# Fitting a helical minibinder to a Bacillus group-specific protein

A surface that mixes aromatic rings with charged side chains and exposed backbone poses a chemical problem: a binder must cover the greasy parts while giving partners to the polar groups it buries. Here that surface belongs to a group-specific protein from Bacillus, and the minibinder has 67 residues. Every structure and binding outcome below is computed rather than measured.

Target sequence: MNFILHGSKYTVLASVFDSFQGREKEFNWLITDMENVAHQEEKLIRDYPKMSHPIVWIAGEDLSNLVKKYNPQFIWGVLSAFDKSINIDINNLLVEPYANGNEGLWVPSPNIQHPQAKLEIVCWDSYVTLFFSKDEDIDDKFQDYFKSAKKLDF

Starting binder: MTRPDTVDLARFVLEKEDDLSPESIVPLFKLIRAYVRGWAEDVFEGVDEDDPEESVAGLRRFVEEYG

The binder's first helix lies against target Ile4, His6, Tyr127 and Lys150, and its second against target Trp124, Trp106 and the C-terminal tail. Each trial mutates the working design, the best binder so far, and is compared with it.

## The two contact helices

Trial 1 assesses D5Q with L9W, and predicted binding is much weaker. In the first helix, Asp5 touches target Lys150, while Leu9 touches Lys150 and Ile4. The variant finds no reliable pose. Tryptophan may be too bulky, or the lost negative charge may matter; the pair cannot separate these possibilities.

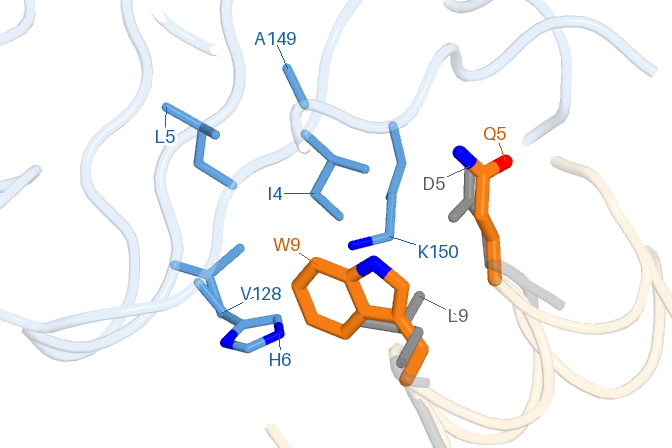
L9W and D5Q near target Ile4, His6 and Lys150, with old side chains gray, new ones orange and target residues blue. Here and below, any dashes link polar atoms that lie close in one sampled model; only those that persist from model to model count as bonds in the text.

In trial 2, L31Y leaves the modelled hold on the target looser. Leu31, in the second helix, rests on target Trp106 and Val107. Tyrosine keeps Trp106, trades Val107 for Leu152 and Phe154, and hydrogen-bonds to the Leu152 backbone. Those gains may be offset elsewhere: binder Ser24 loses a hydrogen bond to target Trp124, and binder Ala34 leaves target Pro108.

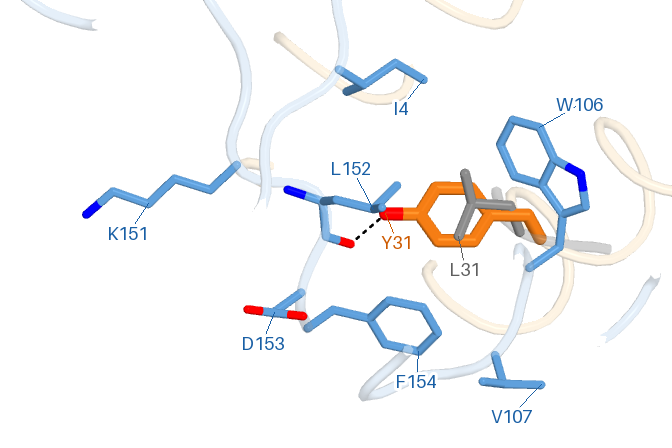
L31Y beside target Trp106, Val107, Leu152 and Phe154.

Trial 3 combines E23R with L31Y and produces tighter predicted binding. Tyr31 makes the same contacts as in trial 2, so the difference points to E23R. Yet Glu23 only grazes target Trp124, and Arg23 has no lasting partner. The contacts do not explain the gain, though reversing a charge near acidic target residues could help. Both mutations enter the working design.

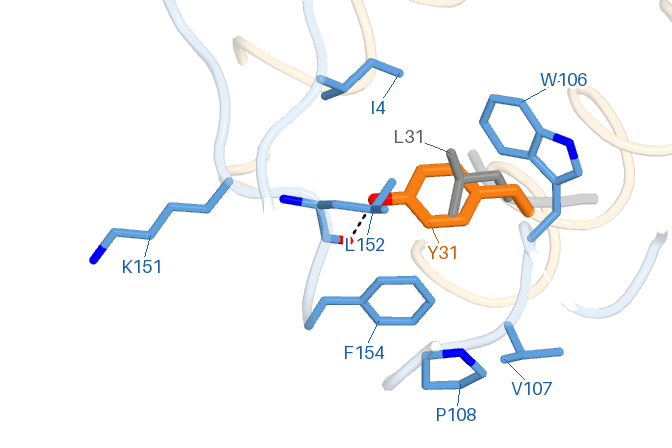
L31Y, from the pair with E23R, near target Trp106, Leu152 and Phe154.

## Around the connecting loop

The computed verdict on D19F, in trial 4, is greatly reduced binding. Asp19 ends the first helix against target Tyr127. Pairing two rings sounds attractive, but no dependable pose emerges, suggesting that this spot does not welcome a large hydrophobic group.

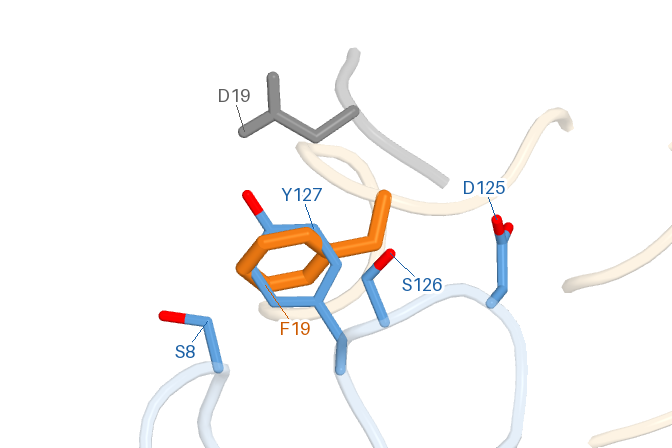
D19F near target Asp125 and Tyr127, with the variant laid onto the earlier pose.

With S24M, the binder of trial 5 is expected to bind far less avidly. Ser24, early in the second helix, nestles against target Trp76, Trp124 and Asp125, hydrogen-bonding to the last two. Methionine is longer and lacks the hydroxyl, which may be why the variant has no convincing placement.

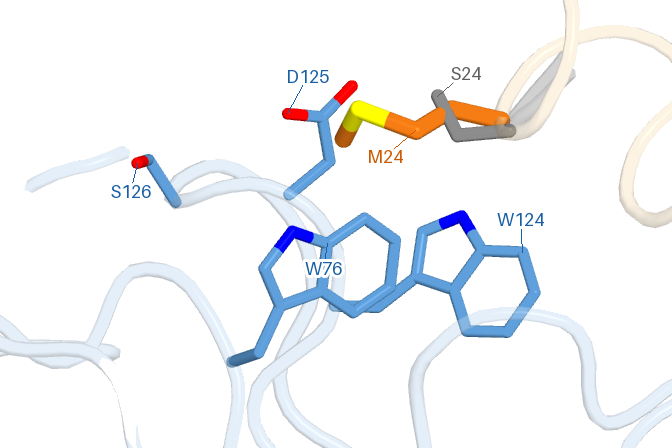
S24M near target Trp76, Trp124 and Asp125, with the variant laid onto the earlier pose.

## The aromatic contacts of both helices

Trial 6 enters P27I with Y31F, and the prediction is a severely impaired binder. Ile27 keeps proline's contacts with target Trp106 and Trp124 and adds Glu103, while binder Lys30 loses its salt bridge to that glutamate. Phe31 gives up target Phe154 and, lacking a hydroxyl, the bond to the Leu152 backbone. Either mutation could be responsible.

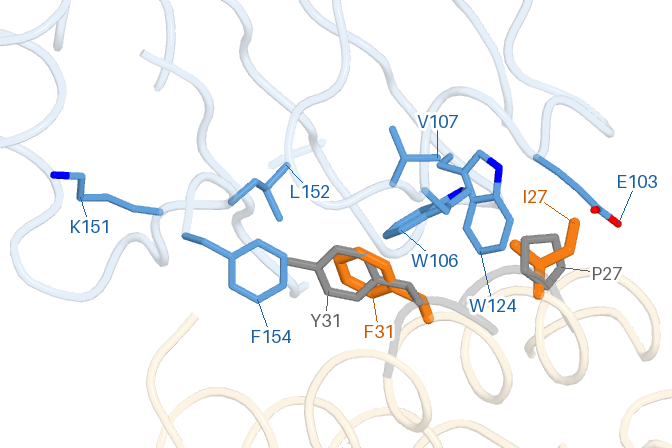
Y31F and P27I among target Glu103, Trp106, Trp124 and Leu152.

Trial 7 assesses F12Y with D19R, and modelled binding is much weaker. Tyr12 preserves phenylalanine's packing on target His6, Gly7 and Tyr127 and adds hydrogen bonds to the Gly7 and Tyr127 backbones. Arg19 also hydrogen-bonds to Tyr127. Meanwhile, binder Met1 loses its backbone bond to target Asp153. New hydrogen bonds must repay the cost of shedding water, and these may not.

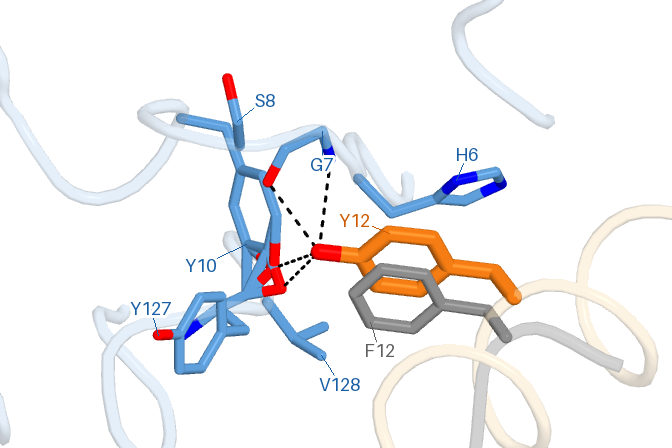
F12Y beside target His6, Gly7 and Tyr127.

In trial 8, S24T leaves the predicted hold far looser. Threonine still hydrogen-bonds to target Trp124 and Asp125 but loses serine's packing on Trp76 and Asp125, and binder Phe12 and Lys16 part from target Tyr127. Together with S24M, this suggests a space too tight for even an extra methyl group.

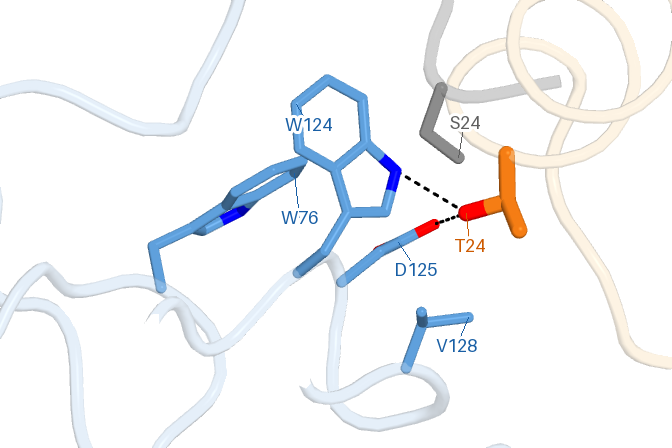
S24T beside target Trp76, Trp124 and Asp125.

## Beside the target's tail

Y35A, in trial 9, produces tighter computed binding. Tyr35 of the second helix touches target Phe154, and alanine keeps that contact with far less bulk. The contacts offer no clear explanation, although a small residue may relieve crowding near binder Tyr31. Y35A joins E23R and L31Y in the working design.

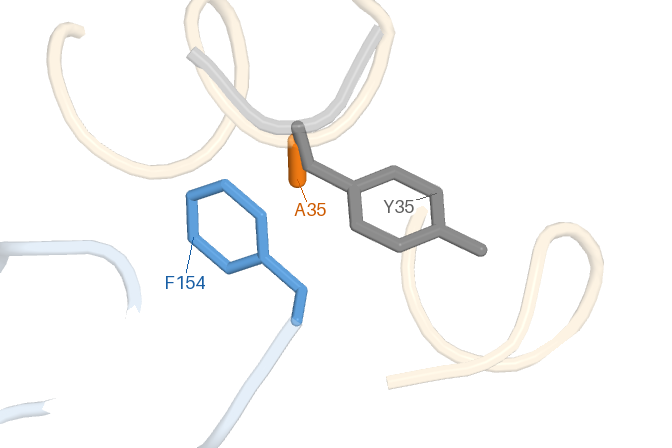
Y35A next to target Phe154.

The predicted verdict on D19P with Y31F, in trial 10, is sharply reduced binding. Pro19 loses aspartate's contact with target Tyr127. Phe31 retains tyrosine's packing and adds target Val107, but cannot hydrogen-bond to the Leu152 backbone. That bond is missing in both Y31F variants, though neither isolates its value.

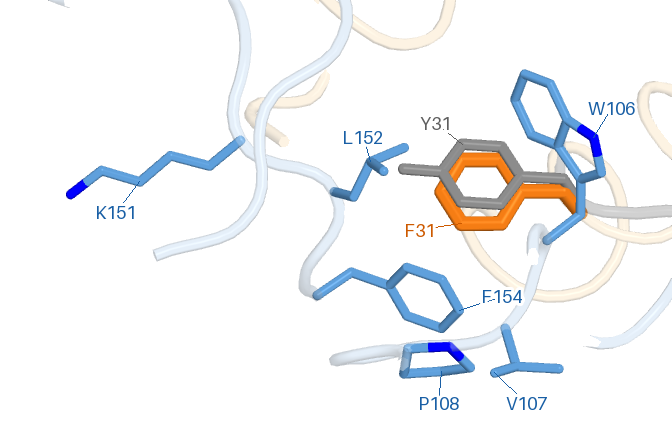
Y31F among target Trp106, Val107, Leu152 and Phe154.

## The face of the first helix

With L9P, the binder of trial 11 should bind much less avidly, by prediction. Leu9 covers target Ile4 and His6, whereas the proline variant settles into no trustworthy pose. Proline has a shorter reach and no backbone NH, so it probably disrupts both the packing and the helix.

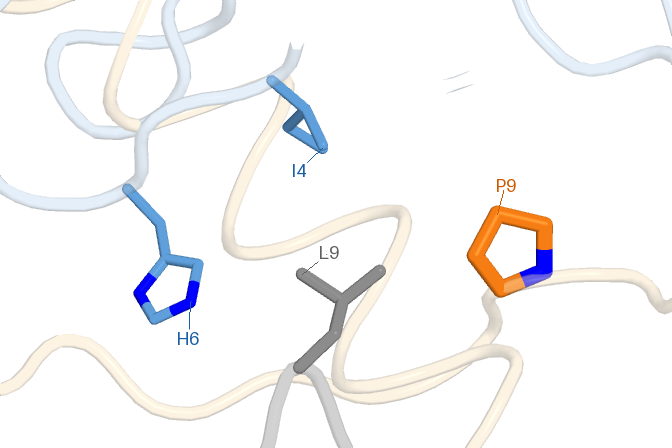
L9P near target Ile4 and His6, with the variant laid onto the earlier pose.

Trial 12 enters F12L, modelled as a greatly impaired binder. Phe12 spans target His6, Gly7 and Tyr127, but leucine reaches only His6. Binder Asp8 also loses its hydrogen bond to His6, and new contacts from binder Asp5 and Arg23 do not compensate. The broad, flat ring appears to matter beyond simple greasiness.

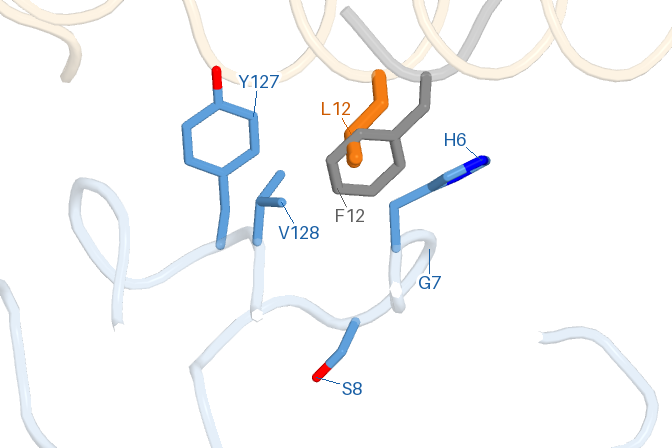
F12L beside target His6, Gly7 and Tyr127.

Trial 13 assesses F12R with S21L, and predicted binding is far weaker. The pair puts a flexible, charged chain in place of the Phe12 ring and a hydrophobic one at loop residue Ser21, whose backbone bonds to target Asp125. No credible pose results. Trial 12 makes losing the ring a plausible cause, but S21L may contribute.

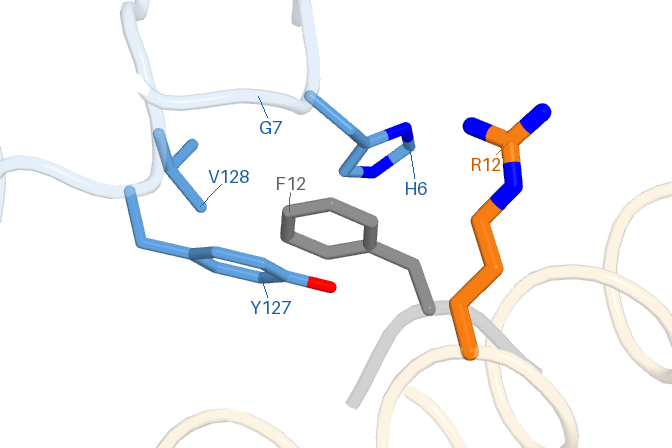
F12R near target His6, Gly7 and Tyr127.

## The Trp106 patch

In trial 14, Y31H leaves the computed hold about as it was. Like tyrosine, histidine packs on target Trp106, Leu152 and Phe154 and bonds to the Leu152 backbone. It adds a bond to the Trp106 backbone, while binder Met1 and Asp8 lose some contacts. Either polar ring seems to suit this position, and Tyr31 stays.

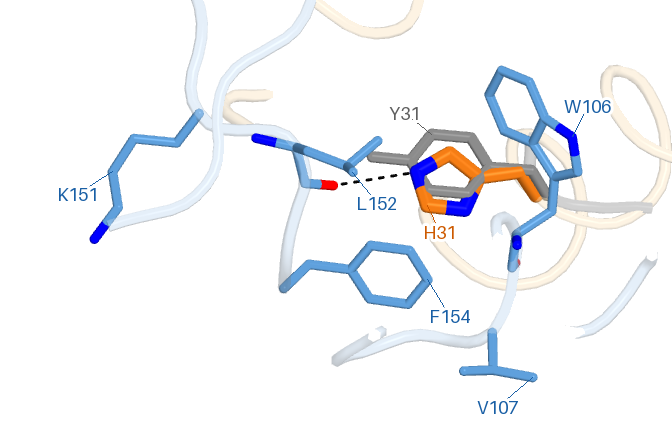
Y31H among target Trp106, Leu152 and Phe154.

## Tyr127 and the interface rim

K16L, in trial 15, produces much looser predicted binding. Lys16 lies against target Tyr127, whereas leucine contacts His6 and Val128 in a shifted pose. Binder Met1 and Asp5 pull away from target Lys150. The branched hydrophobic side chain may favor a different patch at the expense of the wider fit.

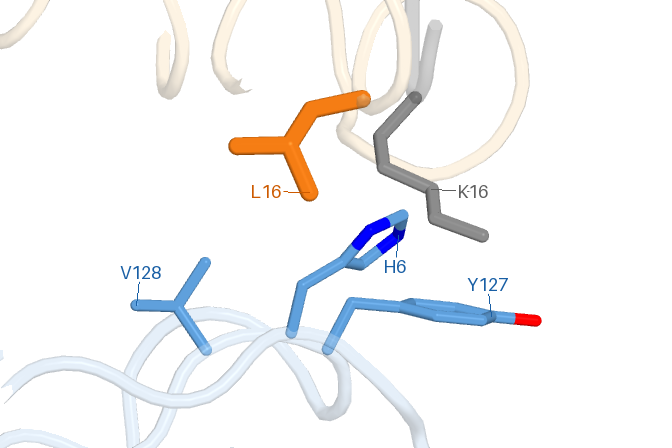
K16L near target His6, Tyr127 and Val128, with the old binder laid onto the new pose.

The modelled verdict on K16R with D19P, in trial 16, is heavily reduced binding. Arginine preserves lysine's contact with target Tyr127, but Pro19 again loses it, and binder Ser24 drops its backbone bond to target Trp124. Proline, shared with trial 10, is the likelier culprit, though it is never tested alone.

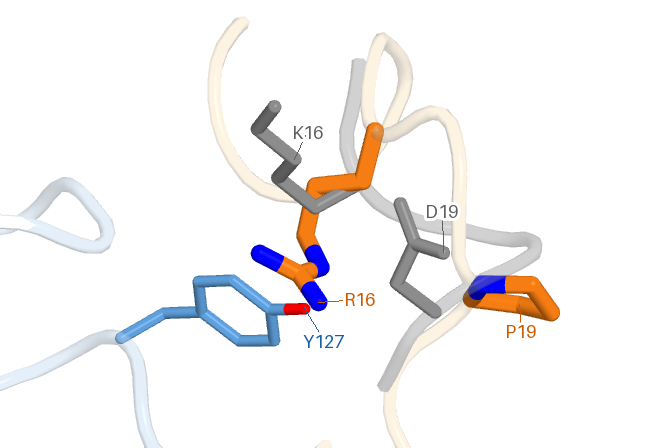
K16R and D19P beside target Tyr127.

With E17K and A35Q, the binder of trial 17 is expected to bind about as avidly as the working design. Neither residue at position 17 steadily touches the target, and Gln35 meets target Phe154 as alanine does. Binder Met1 loses its backbone bonds to target Lys151 and Asp153 without an evident net cost. Neither mutation is kept.

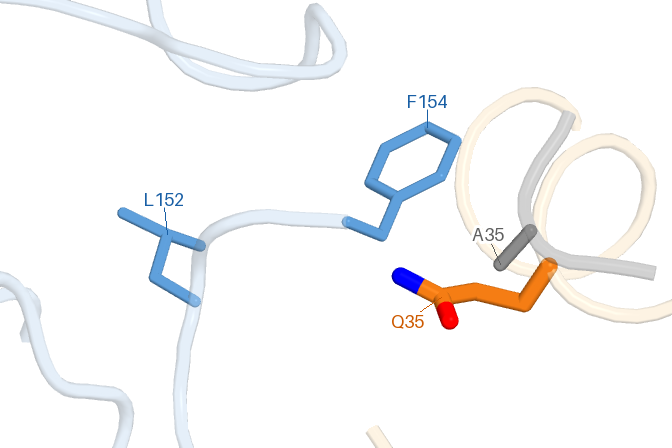
A35Q near target Leu152 and Phe154.

## What this target wants

The best design, from trial 9, carries E23R, L31Y and Y35A. It has a confidently modelled interface and is predicted to bind far better than the starting binder.

Final binder: MTRPDTVDLARFVLEKEDDLSPRSIVPLFKYIRAAVRGWAEDVFEGVDEDDPEESVAGLRRFVEEYG

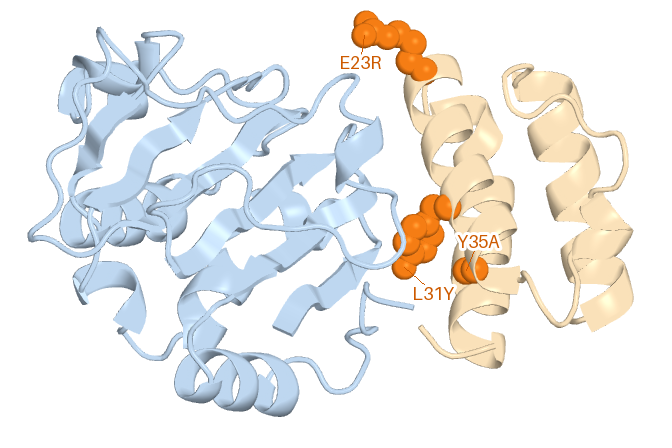
The final complex, with the target pale blue, the binder pale orange and side chains that differ from the start as orange spheres.

Along the first helix, the predictions favor Leu9 over target Ile4 and His6, Phe12 across His6, Gly7 and Tyr127, and Lys16 and Asp19 against Tyr127. Binder Met1, Asp5 and Asp8 meet target Lys150, with Asp8 supplying a salt bridge.

On the second helix, they favor a small serine at position 24 beside target Trp124 and Asp125, and retain Pro27 and Leu28 against target Trp106. Position 31 suits a ring that can hydrogen-bond to the target's Leu152 backbone, either tyrosine or histidine, although tyrosine pays off only once Arg23 accompanies it. Position 35 does better with alanine than tyrosine and appears to tolerate glutamine.

The predictions argue against enlarging Ser24, removing the Phe12 ring, placing proline in the first helix, or making positions 16 and 19 hydrophobic. Extra contacts seem worthwhile only when the rest of the binder stays seated.